A minibinder against a DUF86 domain-containing protein

This site on a DUF86 domain-containing protein poses a problem of mixed chemistry. Its helices and loops present nonpolar side chains among many acidic ones and a few basic ones, so a binder has to cover a greasy surface without stranding the neighbouring charges away from water. Here we compare variants of a helical minibinder of 85 residues. All structures and changes in binding are predicted, and none has been measured.

Target sequence: MNRDDAYLAYMRDAIRKIEQFTAGTDVNSFARDEKTQSAVMLQLMLIGEMAKKLFETTKASFKLPWKEIAGFRDRVIHDYYDMDLDIIWDTVREDIPALKEVLGQANA

Starting binder: MSGLARELFRYITEAIRRVVGGEITYDEEIEELRRLLRRASSMSRRELRGLWLEVMREAKRRNPNLPLEVVLIVGWIFRYFLLSQ

Here is the predicted structure of the unmutated complex.
């Protein structure tokens, strides 16, 4: 497995964990569950970190906003103790499933 | 639908057309969305999030097969913009 294949696998693994951590929850239960909030934010940061490490040729294989995915990590770190949980929840519910699908399409 | 909501909806509709037509230029789409969102700088995060959800609900209703590229471009960039406010 080459280096970028490993980073893509780490991104897919982080996605899987986010889905597991939030299974059967809603925004209200998420807002009360600081452990899950922290676990989800860590996985989002890892996704952005892996996006930073990919070679441009690998990034060209996926139609993704790579710069913003990487930049999202910096925002999560910066705002960690005052994070807008509605935005995190929206990312989990709307963006993560789409990211999963795109990353799955290109691995064939 | 507010003036900004109409402009966001138009942006999404044109992005869908370009993706379906194979014409998407990722950097230009991102920059156009950023330019449009900067005009909303006076809206609170809560207000802008509500506007966005309304626009996306309508876009999905009219386009049941909304391209994943459009979802990712507009969703991720929008949420990154909200956190950067």
């Amino acid at each position: 497995m080459n280096r970028d294949d490993a980073y893509l696998a780490y991104m897919r693994d982080a996605i899987r964990k986010i889905e597991q951590f939030t299974a059967g929850t809603d925004v209200n239960s998420f807002a009360r569950d600081e452990k899950t909030q922290s676990a989800v934010m860590l996985q989002l940061m890892l996704i952005g970190e892996m996006a930073k490490k990919l070679f441009e040729t690998t990034k060209a294989s996926f139609k993704l906003p790579w710069k913003e995915i990487a930049g999202f990590r910096d925002r999560v770190i910066h705002d960690y103790y005052d994070m807008d949980l509605d935005i995190i929840w929206d990312t989990v519910r709307e963006d993560i499933p789409a990211l999963k699908e795109v990353l799955g399409q290109a691995n064939a | 639908m507010s003036g900004l909501a109409r402009e966001l909806f138009r942006y999404i509709t044109e992005a869908i057309r370009r993706v379906v037509g194979g014409e998407i230029t990722y950097d230009e789409e991102i920059e156009e969305l950023r330019r449009l969102l900067r005009r909303a700088s006076s809206m609170s995060r809560r207000e802008l999030r509500g506007l966005w959800l309304e626009v996306m609900r309508e876009a999905k209703r009219r386009n049941p097969n909304l391209p994943l590229e459009v979802v990712l471009i507009v969703g991720w960039i929008f949420r990154y913009f909200l956190l950067s406010q």

In the starting model, binder helix 4 lies across the site, with further contacts from helices 2 and 3. Each trial makes one replacement in the best design so far, and only improvements are carried forward.

Trial 1. R79H shortens a helix 4 arginine that rests against target I87 and D90 and forms a salt bridge with target D95. Basically, the replacement pushes predicted binding downward. The variant has no reliable pose from which to read contacts, but histidine, being shorter and mostly neutral, probably cannot maintain the ion pair.

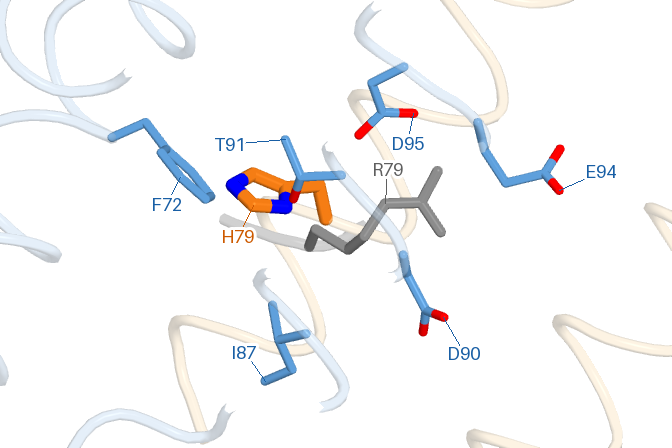
R79H near target I87, D90 and D95, with the variant laid onto the earlier pose, the old side chain gray, the new one orange and target residues blue. These views use one predicted model apiece and draw its polar contacts as dashes; the text counts only contacts that most of the models share.

Trial 2. L68A trims a helix 4 leucine that touches target A98 and E101. Following this replacement, the binder is predicted to bind much more strongly, and A68 is carried forward. Alanine reaches the same target residues, while binder S84 gains a hydrogen bond to target R75. Losing bulk at one end of the helix may let the other end settle better.

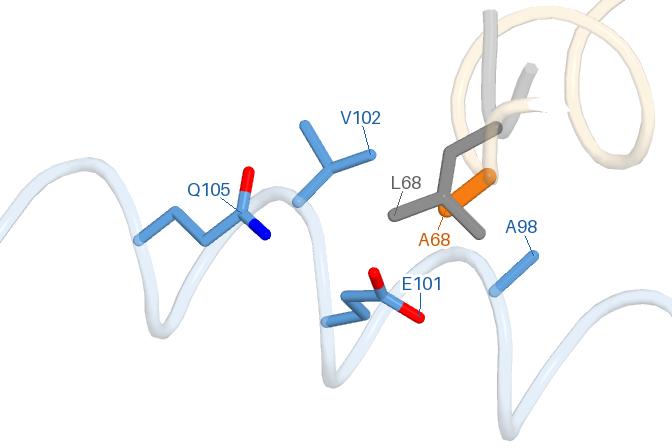
L68A beside target A98, E101, V102 and Q105.

Trial 3. L82I moves the branch point of a helix 4 side chain that only grazes target I87. The outcome is a predicted gain in binding, and I82 is kept. Isoleucine now sits properly against target I87, which suggests that its shape puts the same nonpolar volume in a more useful place.

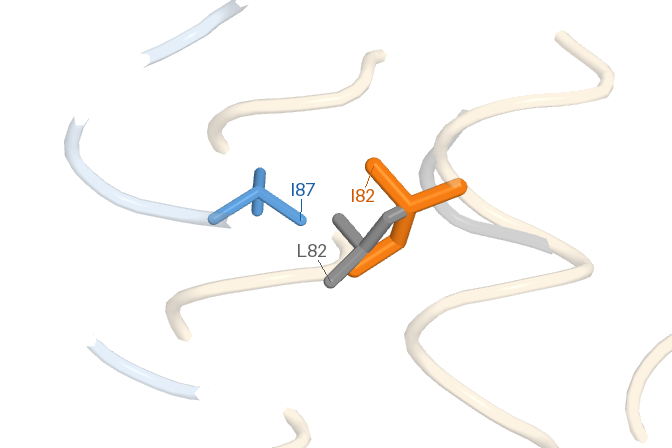
L82I beside target I87.

Trial 4. I30W puts an indole ring on helix 2, where isoleucine meets target loop residues L64 and P65. Relative to the best design so far, it greatly weakens the modelled association. Tryptophan keeps those contacts and adds target K63, but binder R34 leaves target K67, and binder R79 loses its packing against target D95 and its hydrogen bond to the target D90 backbone. The ring probably levers the binder out of position.

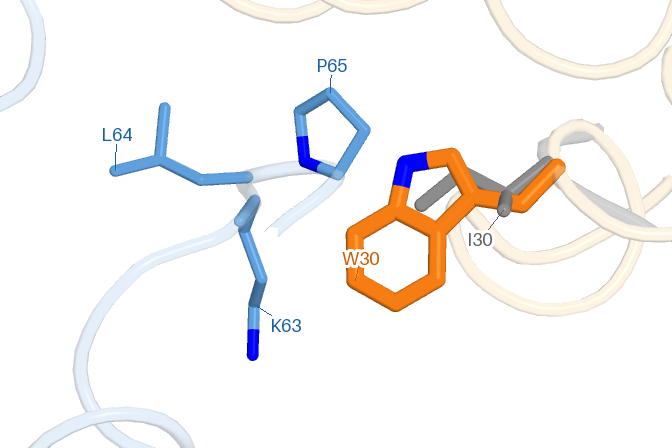
I30W beside target K63, L64 and P65.

Trial 5. I77L swaps isomers at a helix 4 position touching target P65 and E68. Predicted binding basically goes nowhere, so isoleucine stays. Leucine has the same partners, while binder L72 gains contact with target V102 and binder R34 loses target K67. Either aliphatic shape seems to fit.

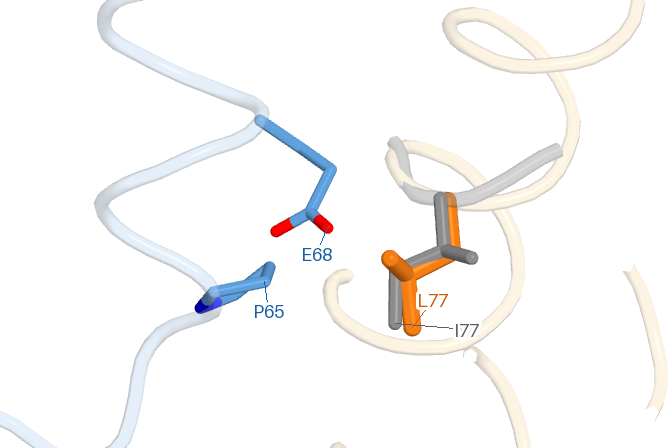
I77L beside target P65 and E68.

Trial 6. W76R replaces a helix 4 tryptophan that lies among target E68, I69, F72, T91, D95, I96 and L99 and hydrogen bonds to the E68 backbone. Following the replacement, the binder is expected to bind far more weakly. No dependable pose emerges. Arginine would presumably fill this largely nonpolar hollow poorly, and burying its charge would be costly despite the nearby acids.

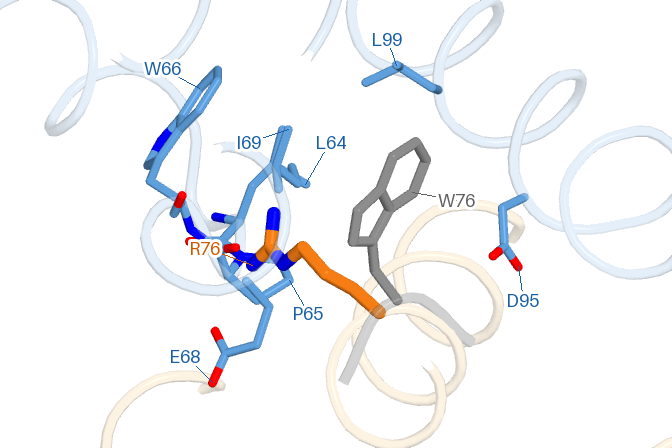
W76R near target E68, I69, D95 and L99, with the variant laid onto the earlier pose.

Trial 7. I73Y enlarges a helix 4 residue that rests on target P65. The outcome is a predicted loss of binding. Tyrosine still meets the proline, but binder I30 loses target L64 and binder R79 loses its hydrogen bond to the target D90 backbone. The ring finds no new partner and may nudge the binder aside.

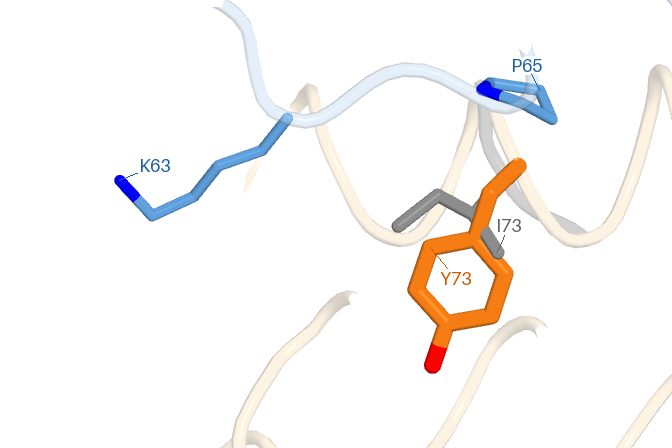
I73Y beside target K63 and P65.

Trial 8. W52R introduces a positive charge on helix 3, where tryptophan lies against target D90 and E94. Relative to the best design so far, the computed association is much weaker, and the variant cannot be placed with confidence. Although arginine looks a natural partner for these acids, the broad, rigid indole probably supplies packing that a flexible chain cannot.

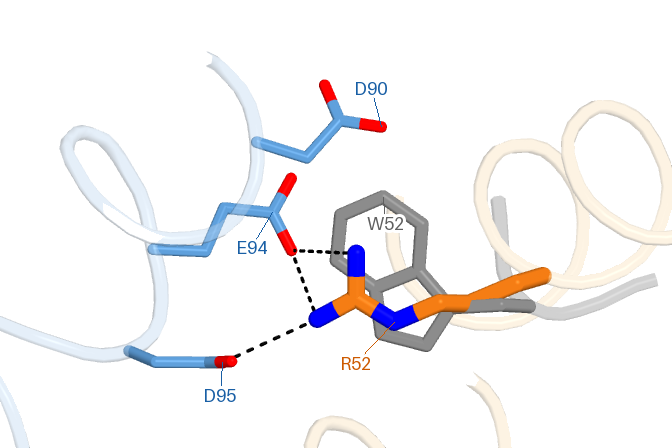
W52R beside target D90, E94 and D95.

Trial 9. Y80R replaces the helix 4 tyrosine covering target E68, G71 and R75. This pushes predicted binding sharply downward. Arginine merely brushes target K67, E68 and G71. Binder R79 picks up target T91, but binder I30 loses target L64, binder W76 loses target L99, and the salt bridge from binder R45 to target D79 breaks. A flat ring seems better suited to the open surface over a glycine.

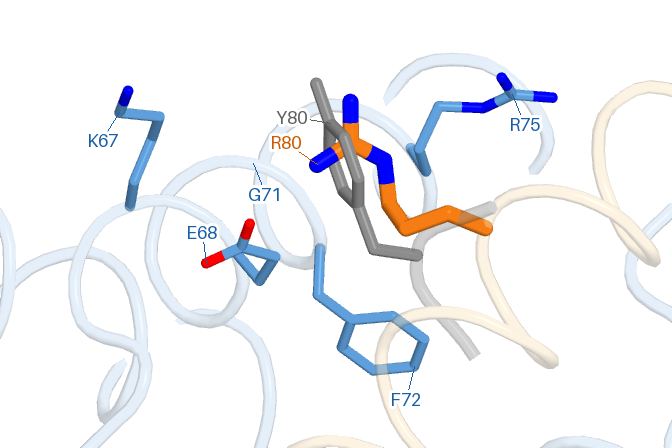
Y80R beside target K67, E68, G71, F72 and R75.

Trial 10. L72A cuts back a helix 4 leucine touching target L64, D95, A98 and L99. Following this replacement, the binder is predicted to bind more strongly, so A72 joins A68 and I82. Alanine retains only target A98, while binder I30 loses target L64 and binder A68 loses target A98. Meanwhile the hydrogen bond from binder W76 moves from the backbone of target E68 to that of target D95. The extra room may let the tryptophan seat better, outweighing the lost packing.

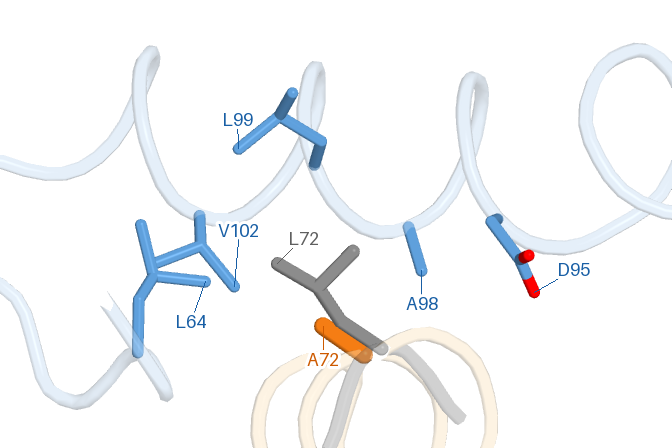
L72A beside target L64, D95, A98, L99 and V102.

Trial 11. R79H returns on this newer background, where the arginine touches target F72, I87 and D90 and still pairs with target D95. The outcome is a large predicted loss of binding, again without a trustworthy pose. Together, the two histidine trials suggest that this position depends on arginine's reach, its charge or both.

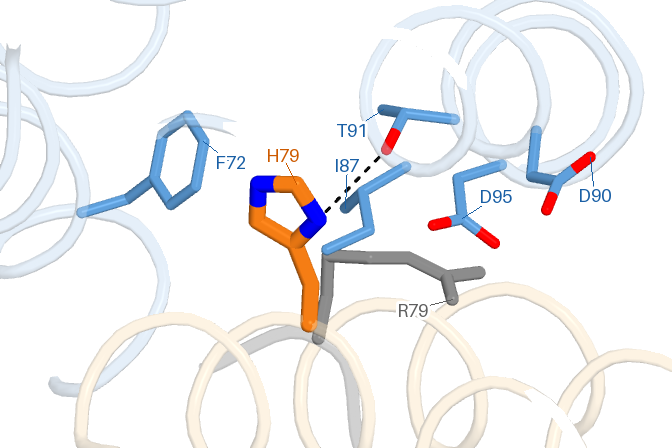
R79H beside target F72, I87, D90, T91 and D95.

Trial 12. Y80L removes the ring and hydroxyl of a tyrosine that covers target E68, G71 and R75 and now also hydrogen bonds to R75. Relative to the best design so far, it weakens the modelled association. Leucine touches target E68, G71 and F72 but misses R75. Binder Y26 and I30 gain contacts, yet binder R45 loses its salt bridge, A72 its packing and W76 its hydrogen bond. Nonpolar bulk apparently does only part of tyrosine's job.

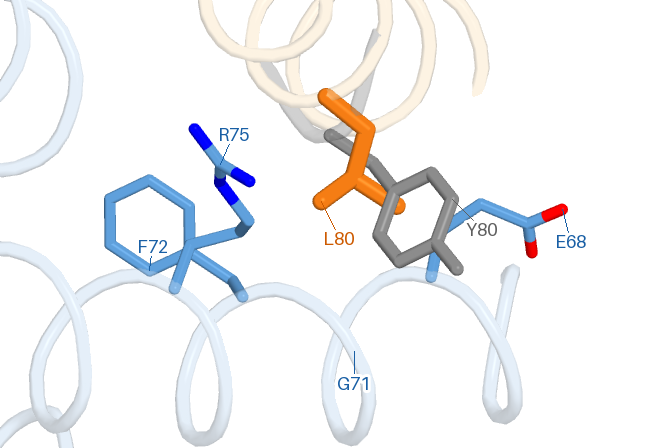
Y80L beside target E68, G71, F72 and R75.

Trial 13. R34Y replaces a helix 2 arginine that lies along target K67 and forms a salt bridge with target E68. Basically, it pushes predicted binding a long way down. Tyrosine touches and hydrogen bonds to target E68, and binder Y26 engages target L64 and P65, but binder R79 leaves target I87. A neutral hydrogen bond is probably a poor substitute for the ion pair.

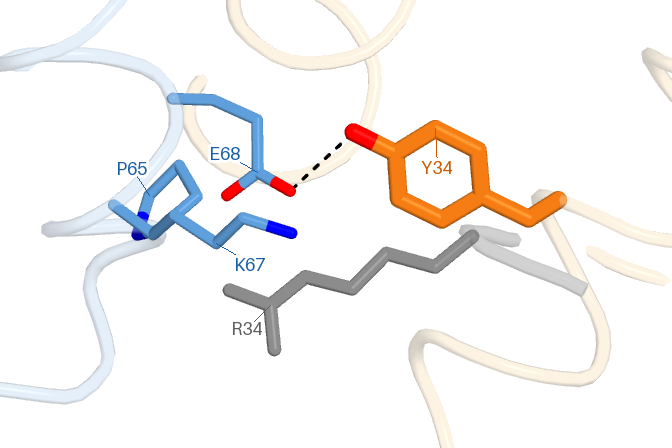
R34Y beside target P65, K67 and E68.

Trial 14. E69L removes the charge from a helix 4 residue that touches target V102. Following the replacement, the binder is expected to bind much more weakly. Leucine would ordinarily suit a valine neighbour, but the pose is uncertain and the contacts do not explain the loss.

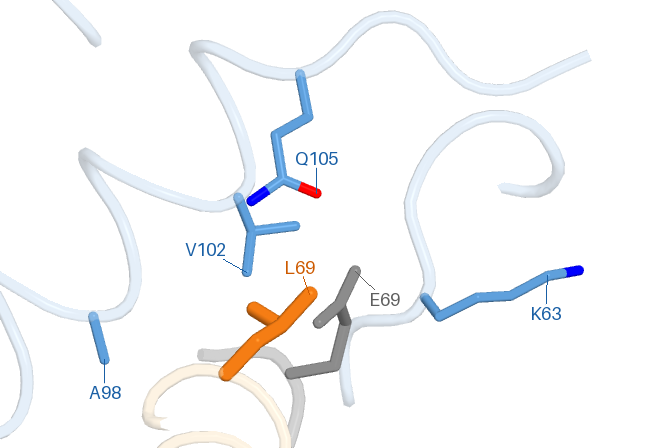
E69L near target K63, A98, V102 and Q105, with the variant laid onto the earlier pose.

Trial 15. E29F places an aromatic ring on helix 2, where glutamate makes no lasting contact with the target. The outcome is no real change in predicted binding, and glutamate stays. Phenylalanine finds no consistent partner either, which probably explains the indifference. Elsewhere, binder E69 gains target K63 and binder I30 loses target P65.

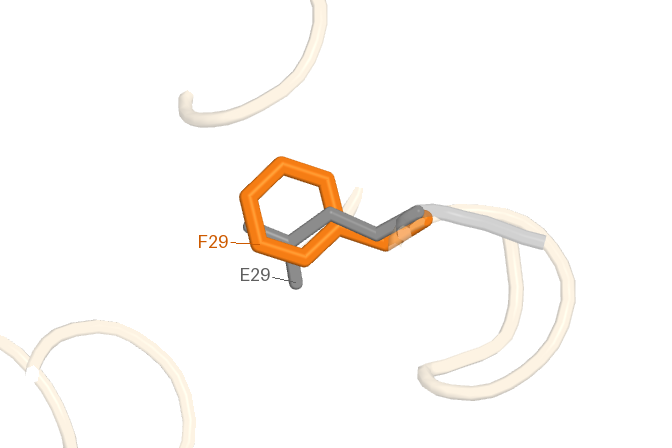
E29F, with no target residue close enough to be drawn.

Trial 16. I77F brings a ring to the helix 4 position against target P65 and E68. Relative to the best design so far, it greatly weakens the computed association. Phenylalanine keeps only target E68. Despite new peripheral contacts from binder Y26, R49 and E69, binder W76 loses target L99 and binder R79 loses target I87. Since leucine is tolerated here, the ring's size or shape is the likely problem.

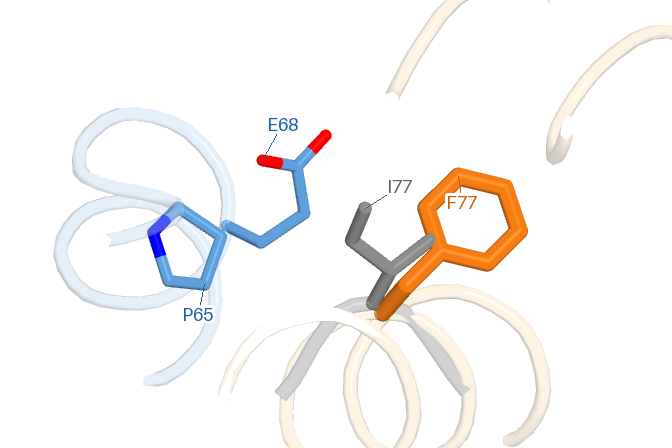
I77F beside target P65 and E68.

Trial 17. Y11E puts an acid on helix 1 in place of a tyrosine with no regular target partner. Predicted binding basically stays where it is, and tyrosine is retained. Glutamate does not engage the target either, so the position appears to lie outside the interface.

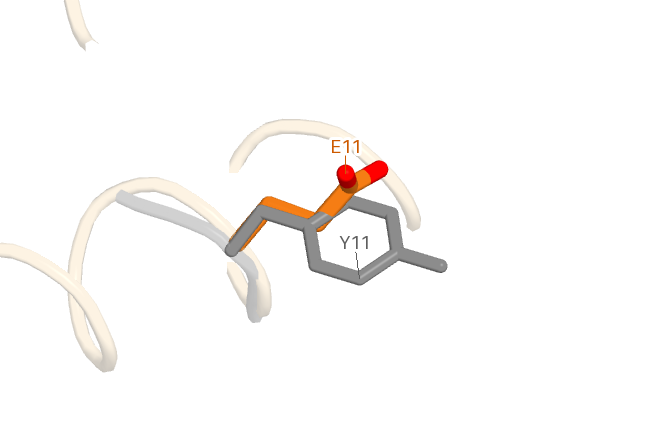
Y11E, with no target residue near enough to be drawn.

Trial 18. K60L replaces the helix 3 lysine that forms a salt bridge with target E94. Following this replacement, the binder is predicted to bind far more weakly. Leucine just skims target R73 and I77, away from the original site, while binder W52 loses target D90 and E94 and binder E69 loses target V102. The salt bridge may help fix the orientation of the whole binder.

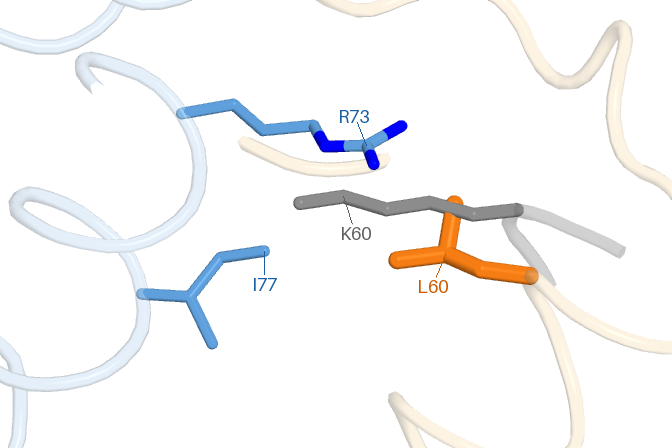
K60L near target R73 and I77, with the old binder laid onto the new pose.

The best design overall carries L68A, L82I and L72A. Its interface is modelled with confidence, and it is predicted to bind far more strongly than the starting binder.

Final binder: MSGLARELFRYITEAIRRVVGGEITYDEEIEELRRLLRRASSMSRRELRGLWLEVMREAKRRNPNLPAEVVAIVGWIFRYFILSQ

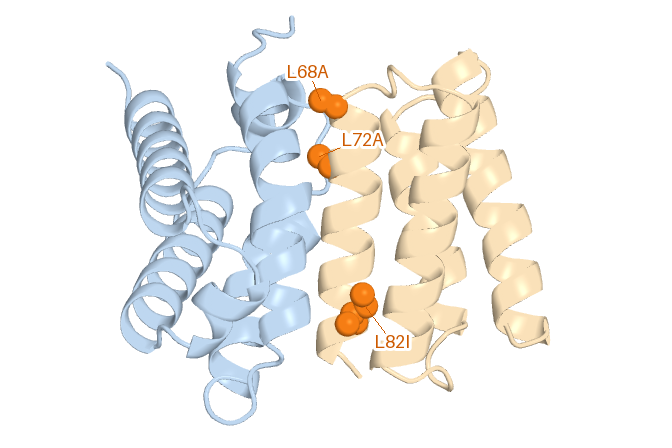
The whole final complex, with the target pale blue, the binder pale orange and side chains that differ from the start as orange spheres.

For this target, the predictions favor an interface built on binder helix 4. W76 fills the hollow around target I69, F72, I96 and L99, Y80 covers target G71 and hydrogen bonds to target R75, and R79 reaches target D95. Around these binder residues, fit appears to matter more than bulk: alanine is preferred to leucine at 68 and 72, isoleucine is preferred at 82, and either isoleucine or leucine serves at 77.

At the edges, the predictions favor positive side chains at binder 34 and 60, facing target E68 and E94, along with tryptophan at binder 52 and, for unclear reasons, glutamate at binder 69. They argue against crowding binder positions 30, 73 and 77 with aromatic rings, exchanging the rings at 52, 76 and 80 for arginine, or giving up the tested salt bridges for neutral side chains.